Mutating a minibinder against a bacterial diphosphokinase

The binder covers a surface of bacterial 2-amino-4-hydroxy-6-hydroxymethyldihydropteridine diphosphokinase where a stretch of strand and loop carries a run of phenylalanines. Helices with both charged and nonpolar side chains flank this stretch, and the enzyme's N-terminal segment lies nearby.

Target sequence: MFILSPKEGEGREGTVAIVYLGIGTNLGRRRKNIETALRLLKRKKIKINQVSFFFKTRPEEGVKGSYFLNGVAEIETELPPQKLLKFLKETEERLGRKINHKRKEPRTIDLDILFYNSLILNEPDLIIPHPGFNKRKFVLRPLNEIAPSFKDPVTRKKIETLFKENCSARL

Starting minibinder, 74 residues: MSERELRERMMREARALVAREAPEALGRLEAKLAFYDRIADEAVFESLPVVRDQLEGQLRRLVREAIEEARAAR

Modelled complex:
Amino acid sequence: MFILSPKEGEGREGTVAIVYLGIGTNLGRRRKNIETALRLLKRKKIKINQVSFFFKTRPEEGVKGSYFLNGVAEIETELPPQKLLKFLKETEERLGRKINHKRKEPRTIDLDILFYNSLILNEPDLIIPHPGFNKRKFVLRPLNEIAPSFKDPVTRKKIETLFKENCSARL
Amino acid sequence: MSERELRERMMREARALVAREAPEALGRLEAKLAFYDRIADEAVFESLPVVRDQLEGQLRRLVREAIEEARAAR
């Protein structure tokens, strides 16, 4: 009997998952970092369906440093959630090493799993949906741009509804 | 042609299409275009070829969504 187990979610190897990634960068060649990250995803056979606009986000008060560029991508992958996470972390490290040749700086790109199909996952190293996605304008705005009709599996509300509730005003 | 000029042209074409073929959706389309235009003005649009290459597809999605929502409304 060859039954795909739902206990591992919809991300079993060999099945295609729709994933939303948060992308952020605040160090080095920001645009180049984003382009390199997207190219590495393609080399891993991850299909990039859509990419949001990227926009500047100001650092918090009292925090020194440059602005962030933030955006979201919709991708398709056969990688299960944990393997996708491992690849994203490897990508972050690779880009940080390239940026830090002159200086020992932290990673210059963040690649976060926001959603993985409609999976709800609460493991020590991976929480899906990404905690706090609905409290952050720099996540909800680009999500609302490319996936307004997507339903958050926890609240069962569309992204556009969450955006209106949490970020609506002068956005 | 700059990316802003291309975006503006495509938005005019989207408005004309909806006004002609689905006028009941025009109000919803305008709201979606206003949001899209505002975030595009705030974005680093011109530096990311992948975002530029998606422009037509994104505008077609906004048109489709506006029509679907207008026709589903009571």
């Amino acid at each position: 009997m060859f039954i795909l187990s739902p206990k591992e979610g919809e991300g079993r190897e060999g099945t295609v998952a729709i994933v939303y990634l948060g992308i952020g960068t605040n160090l080095g060649r920001r645009r180049k970092n984003i382009e390199t990250a997207l190219r590495l995803l393609k080399r891993k056979k991850i299909k990039i369906n859509q990419v949001s606009f990227f926009f500047k986000t100001r650092p918090e008060e009292g925090v020194k440093g440059s602005y962030f560029l933030n955006g979201v991508a919709e991708i398709e992958t056969e990688l299960p959630p944990q393997k996708l996470l491992k690849f994203l972390k490897e990508t972050e490290e690779r880009l940080g090493r390239k940026i830090n040749h002159k200086r020992k700086e932290p990673r210059t790109i963040d690649l976060d799993i926001l959603f993985y199909n409609s999976l709800i996952l609460n493991e020590p190293d991976l929480i899906i949906p990404h905690p706090g996605f609905n409290k952050r304008k720099f996540v909800l705005r680009p999500l609302n741009e490319i996936a307004p009709s997507f339903k958050d599996p926890v609240t069962r509300k569309k992204i556009e509804t969450l955006f209106k509730e949490n970020c609506s005003a002068r956005l | 042609m700059s990316e802003r000029e291309l975006r503006e042209r495509m938005m005019r074409e989207a408005r004309a299409l909806v006004a002609r073929e689905a006028p009941e959706a025009l109000g919803r389309l305008e709201a979606k275009l206003a949001f899209y235009d505002r975030i595009a003005d705030e974005a680093v649009f011109e530096s990311l070829p992948v975002v530029r290459d998606q422009l037509e597809g994104q505008l077609r999605r906004l048109v489709r969504e506006a029509i679907e929502e207008a026709r589903a409304a009571r």

All structures here are computed, and each outcome rates a predicted interface rather than a measured one. Every round mutates the baseline, meaning the best design so far, and is compared with it.

1. What does V44E+S47E do? Both mutations put an acidic side chain in the binder's loop between helices 2 and 3. The starting design cannot be placed reliably on the target, so the partners of its Val44 and Ser47 are unknown. Result: Predicted binding is about the same. The variant's position is also uncertain, leaving no contacts to interpret, and the starting design remains the baseline.

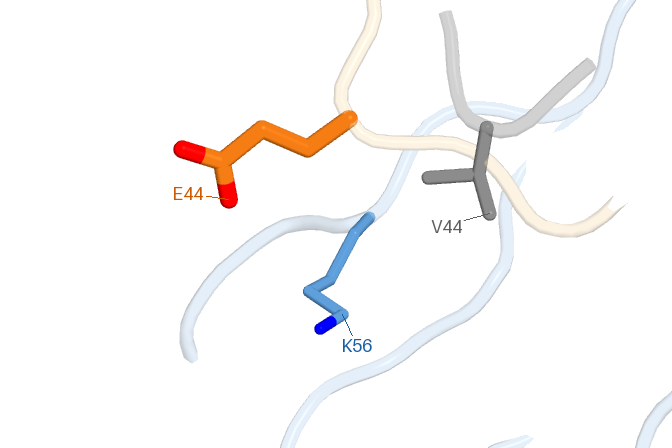
V44E near target Lys56, with the old binder overlaid on the new pose; close-ups show old side chains in gray, new ones in orange and target residues in blue. In every panel, a dashed line is a polar contact in that particular model; the text follows the consensus of the predictions, so the two can differ.

2. How does L17Y+Y36L fare? It replaces binder Leu17 in helix 1 and Tyr36 in helix 2, neither of which has assignable contacts. Result: The modelled interaction gets stronger, and both mutations enter the baseline. The binder now takes a definite position, with Tyr17 against target Leu4 and Leu36 against target Phe53. Both contacts plausibly bury nonpolar surface, but their contributions cannot be separated.

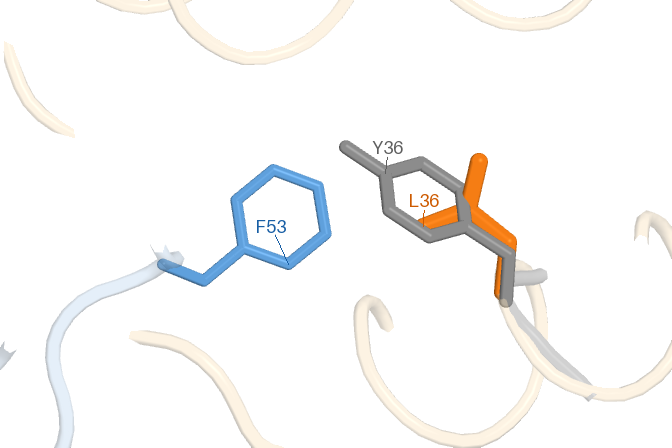
Y36L beside target Phe53, with the old binder overlaid on the new pose.

3. What follows from E56M+G57L in helix 3? Binder Glu56 grazes target Ile3, while Gly57 is in faint contact with target Asn49 and Gln50. Result: The pair is predicted to diminish binding and is dropped. The binder no longer has a dependable placement. Leucine may need more room than the target strand leaves beside glycine, though the methionine could also be responsible.

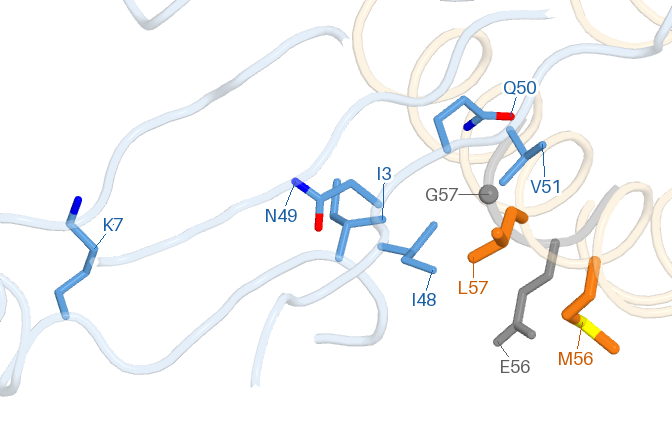
E56M+G57L with target Ile3, Lys7, Ile48, Asn49, Gln50 and Val51.

4. What is the effect of A40I? Binder Ala40, in helix 2, rests its methyl group on target Phe53. Result: Predicted binding is much weaker, so alanine stays. No trustworthy arrangement emerges for the variant. A likely explanation is that the helix sits too close to the aromatic ring to accommodate a larger, branched side chain.

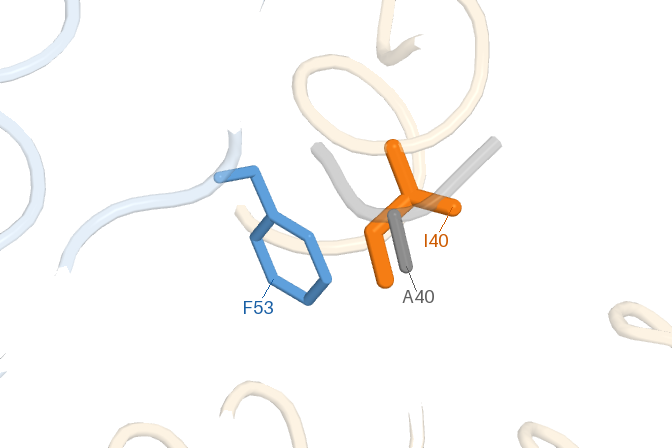
A40I beside target Phe53.

5. How does the design respond to A43Y+R61Q? Binder Ala43, in the loop, lies against target Phe53 and Phe55. Binder Arg61, in helix 3, touches target Gln50 and Ile146, and hydrogen-bonds to Gln50 and the backbone of Glu145 and Ile146. Result: The variant is predicted to bind far worse and is set aside. Its position on the target becomes uncertain. Tyrosine may crowd the phenylalanines, and glutamine may not span arginine's partners, but this round cannot apportion the loss.

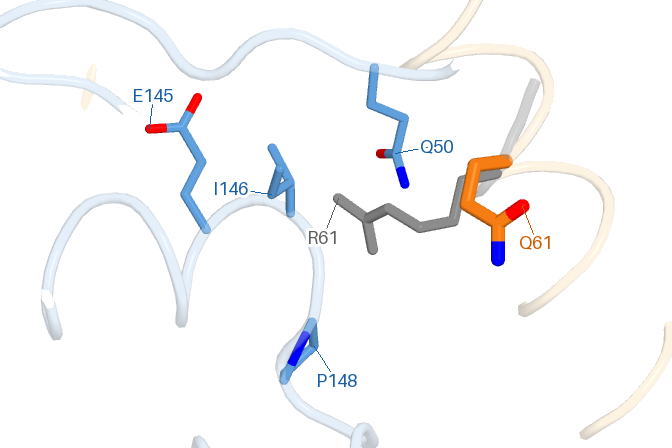
R61Q with target Gln50, Glu145, Ile146 and Pro148, the variant overlaid on the earlier pose.

6. What happens with E13I? Binder Glu13, in helix 1, leans on target Phe2. Result: The modelled interaction gets weaker, and glutamate is retained. The variant has no clear docking position, so contacts do not explain the loss. An aromatic neighbour evidently does not guarantee that a nonpolar replacement will suit.

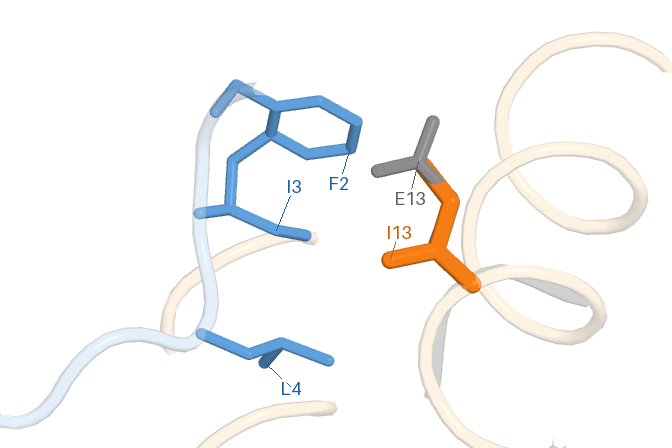
E13I with target Phe2, Ile3 and Leu4, the variant overlaid on the earlier pose.

7. What does D37Q+I39N do in helix 2? Binder Asp37 has no lasting contact with the target, whereas Ile39 sits against target Phe53, Phe55 and Glu145. Result: Predicted binding is far weaker, and neither mutation is kept. The complex loses its defined arrangement. Putting polar asparagine against the aromatic rings seems the likelier cause, although it is not tested alone.

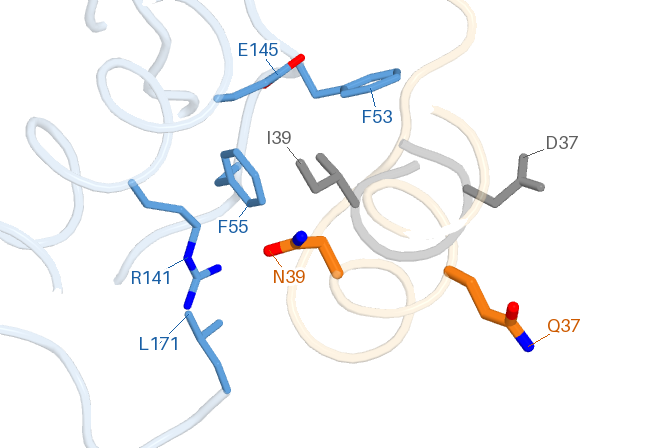
D37Q+I39N with target Phe53, Phe55, Arg141, Glu145 and Leu171.

8. What comes of D53L? Binder Asp53, in helix 3, forms a salt bridge with target Lys42. Result: This mutation is predicted to boost binding greatly and joins the baseline. Leu53 nestles against target Lys42, Ile48 and Val51. Elsewhere, binder Glu56 and Val63 settle against target Phe2 and Ile3 respectively, and binder Arg60 hydrogen-bonds to the Phe2 backbone, while binder Leu55 draws away from target Phe53. The site is largely nonpolar, including the lysine's hydrocarbon stem, so covering it is probably worth more than the salt bridge.

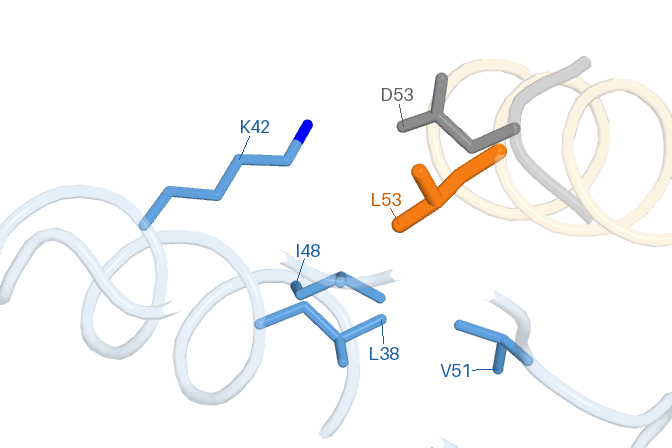
D53L with target Leu38, Lys42, Ile48 and Val51.

9. How does Q54S fare? Binder Gln54, in helix 3, lies along target Val51, Ser52 and Phe53 and hydrogen-bonds to the Ser52 backbone. Result: The design is predicted to bind much worse, so glutamine stays. Serine hydrogen-bonds to the backbone of target Val51 and Ser52 and still packs against Val51 and Phe53, but not Ser52. Binder Val50 and Leu55 gain contact with target Phe54 and Phe53 respectively. These contacts do not readily explain so large a loss; perhaps glutamine's length fills the gap better.

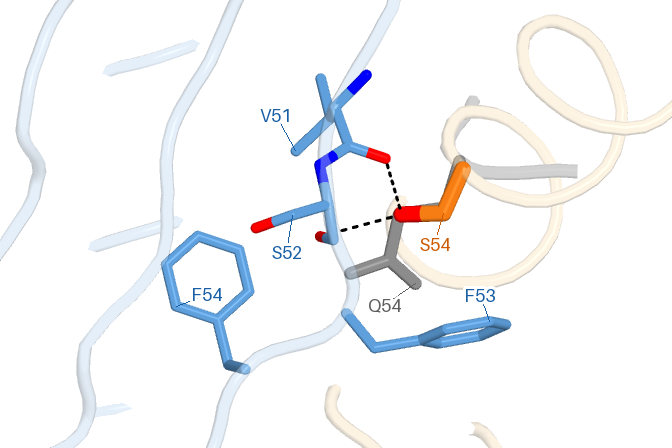
Q54S with target Val51, Ser52, Phe53 and Phe54.

10. What is the effect of R61H? From helix 3, binder Arg61 hydrogen-bonds to target Gln50 and the Glu145 backbone while resting against Gln50 and Ile146. Result: The modelled interaction gets much weaker, and the baseline is unchanged. Histidine keeps only the packing against target Gln50. It probably lacks the reach and the spread of hydrogen-bond donors that let arginine link the target's strand to the neighbouring helix.

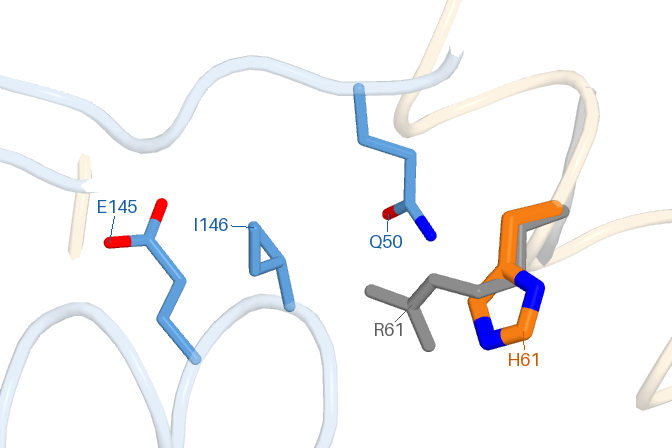
R61H with target Gln50, Glu145 and Ile146.

11. What happens with L55M? Binder Leu55, in helix 3, brushes target Phe2 and Phe53. Result: Predicted binding is essentially unchanged, and leucine remains. Methionine only skims target Phe53, and the backbone of binder Phe45 picks up a hydrogen bond to target Arg31. This peripheral position appears to accept either nonpolar side chain.

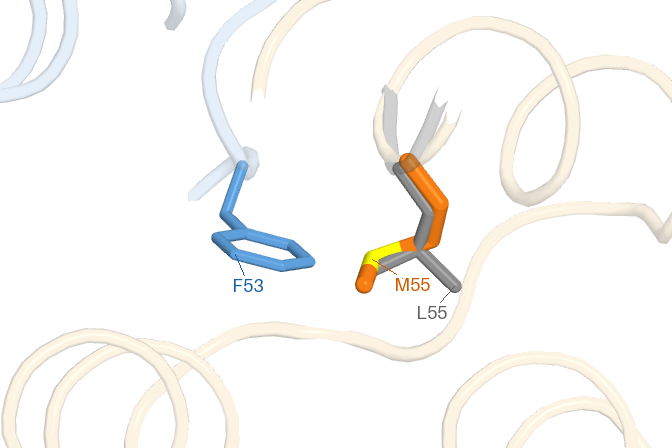
L55M beside target Phe53.

12. What does L53R do? Binder Leu53, in helix 3, covers target Lys42, Ile48 and Val51. Result: Arginine is predicted to diminish binding sharply and is not adopted. It still touches target Val51 but brings its positive charge close to Lys42, while binder Leu55 regains its packing with target Phe53. Repulsion and lost nonpolar contact probably both matter, since leucine outperforms an acidic and a basic residue here.

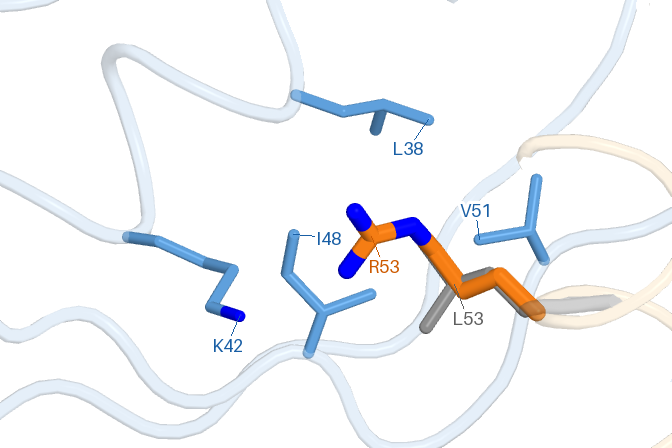
L53R with target Leu38, Lys42, Ile48 and Val51.

13. How does the design respond to F45R? Binder Phe45, in the loop, rests against target Phe53. Result: Predicted binding is much weaker, and the mutation is dropped. Arg45 finds no stable partner, and the binder shifts. Its Val44 loses a backbone hydrogen bond with target Phe54 and contact with Lys56, and its Ala43 leaves target Phe55. Binder Tyr17, Leu48 and Pro49 now meet target Pro6, Lys56 and Arg31 respectively. The long, charged side chain may unsettle the loop that holds its neighbours in place.

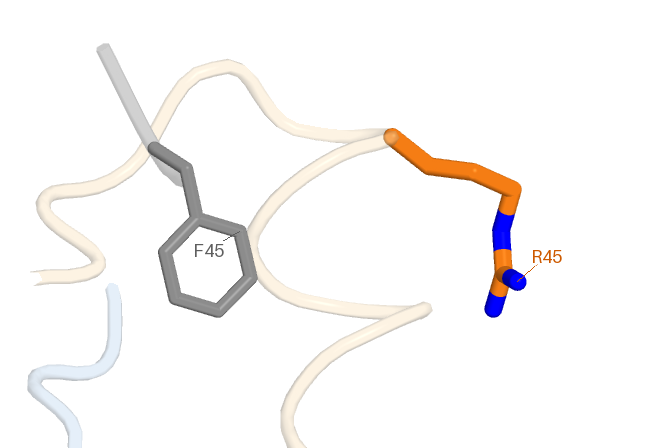
F45R, with the old binder overlaid on the new pose and no target residue near enough to draw.

14. What comes of M10F+Q54N? Binder Met10, in helix 1, touches target Phe2. Binder Gln54, in helix 3, spans target Val51 to Phe53 and hydrogen-bonds to the Ser52 backbone. Result: The variant is predicted to bind far worse, so the baseline stands. Binder Phe10 makes no consistent contact, and Asn54 scarcely reaches glutamine's partners. The binder moves, pulling its Tyr17 off target Leu4 and its Glu56 and Leu59 off target Phe2. Asparagine may be too short to position its amide, though either mutation could cause the shift.

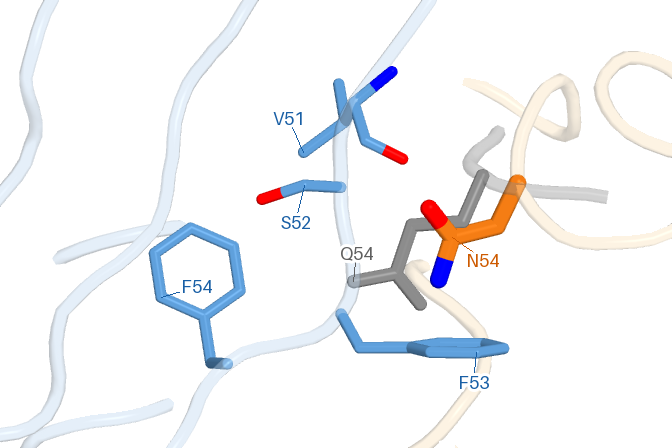
Q54N with target Val51, Ser52, Phe53 and Phe54.

15. What follows from Q54A+Q58R in helix 3? Binder Gln54 has the contacts just described. Binder Gln58 hydrogen-bonds to target Glu145 and the Val51 backbone, and lies against Glu145 and Ile146. Result: The modelled interaction gets far weaker, and both glutamines stay. Ala54 touches target Val51 and Phe53 without the hydrogen bond, and Arg58 has only a salt bridge to target Glu145. Binder Ile39 loses target Glu145, and binder Leu59 and Arg60 lose target Phe2, although binder Val50 and Leu55 gain target Phe54 and Phe53. The charge pair seemingly cannot replace the bonds to the target backbone, but neither mutation is isolated.

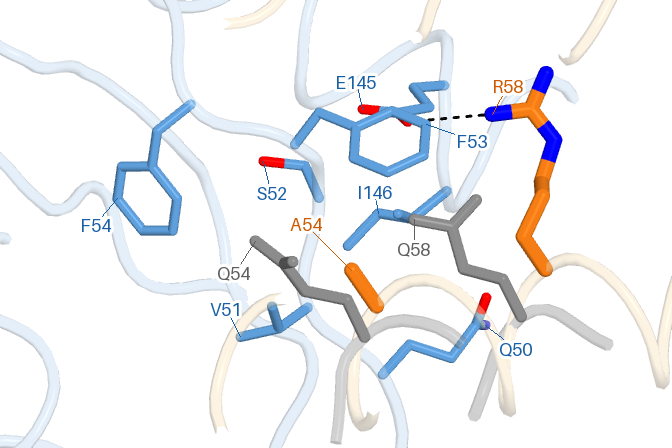
Q54A+Q58R with target Gln50, Val51, Ser52, Phe53, Phe54, Glu145 and Ile146.

16. How does Q54E fare? It puts a similarly sized acid in place of binder Gln54, which lies along target Val51 to Phe53 and bonds to the Ser52 backbone. Result: Predicted binding is much weaker, and glutamine is kept. Glutamate preserves the packing but loses the hydrogen bond. Binder Val63 also leaves target Ile3, while binder Leu55 gains target Phe53. A carboxylate cannot donate a hydrogen bond and is costly to bury. With the other replacements, this suggests that the position needs both glutamine's length and its neutral amide.

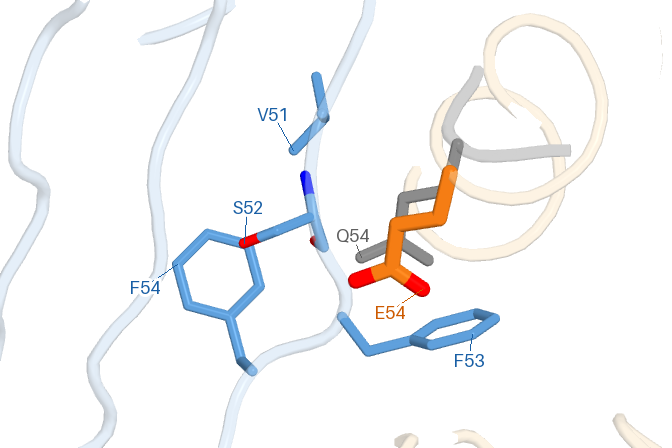
Q54E with target Val51, Ser52, Phe53 and Phe54.

17. What is the effect of F45P? Binder Phe45 extends from the loop to lie against target Phe53. Result: The design is predicted to bind better and becomes the baseline. The Pro45 backbone hydrogen-bonds to target Arg31, and binder Leu53 gains contact with target Leu38, while binder Arg60 and Val63 release target Phe2 and Ile3. Proline may hold the loop in a suitable shape, as flexible arginine would not. The Arg31 bond is unlikely to be the whole reason, because it also appears in round 11 without benefit.

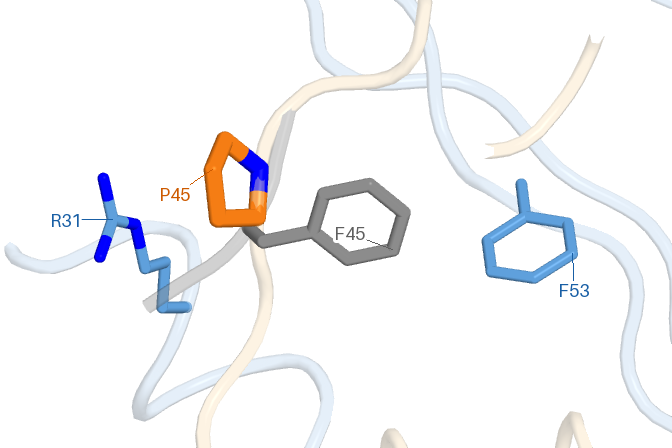
F45P with target Arg31 and Phe53.

The best design overall carries L17Y+Y36L+F45P+D53L. It is predicted to bind far better than the starting design, and its interface is modelled with confidence.

Final sequence: MSERELRERMMREARAYVAREAPEALGRLEAKLAFLDRIADEAVPESLPVVRLQLEGQLRRLVREAIEEARAAR

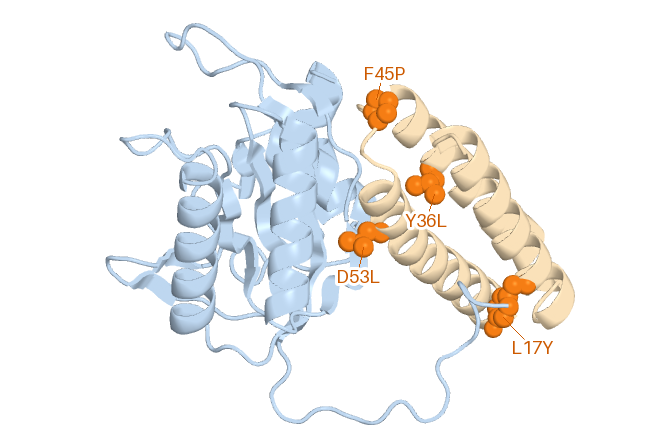
The whole final complex, with the target in pale blue, the binder in pale orange and side chains that differ from the start as orange spheres.

What does this target want from a binder? The predictions favor close nonpolar cover for target Phe53, supplied by binder Leu36, Ile39, Ala40 and Ala43, with Ile39 and Ala43 also reaching target Phe55. In the binder's loop they favor proline at position 45, next to Val44, whose backbone pairs with that of target Phe54. At binder position 53 they favor leucine, facing the nonpolar patch around target Leu38.

The favored polar side chains are long enough to reach the target's backbone. Binder Gln54 bonds to target Ser52, binder Gln58 to target Val51, and binder Arg61 to target Glu145 and Ile146. Single mutations support Gln54 and Arg61, whereas Gln58 is changed only as part of a pair.

In the binder, the predictions argue against branched bulk at position 40, arginine at 45, either charge at 53, shorter or acidic side chains at 54 and shorter ones at 61. They also disfavor isoleucine at 13, for reasons the contacts leave open.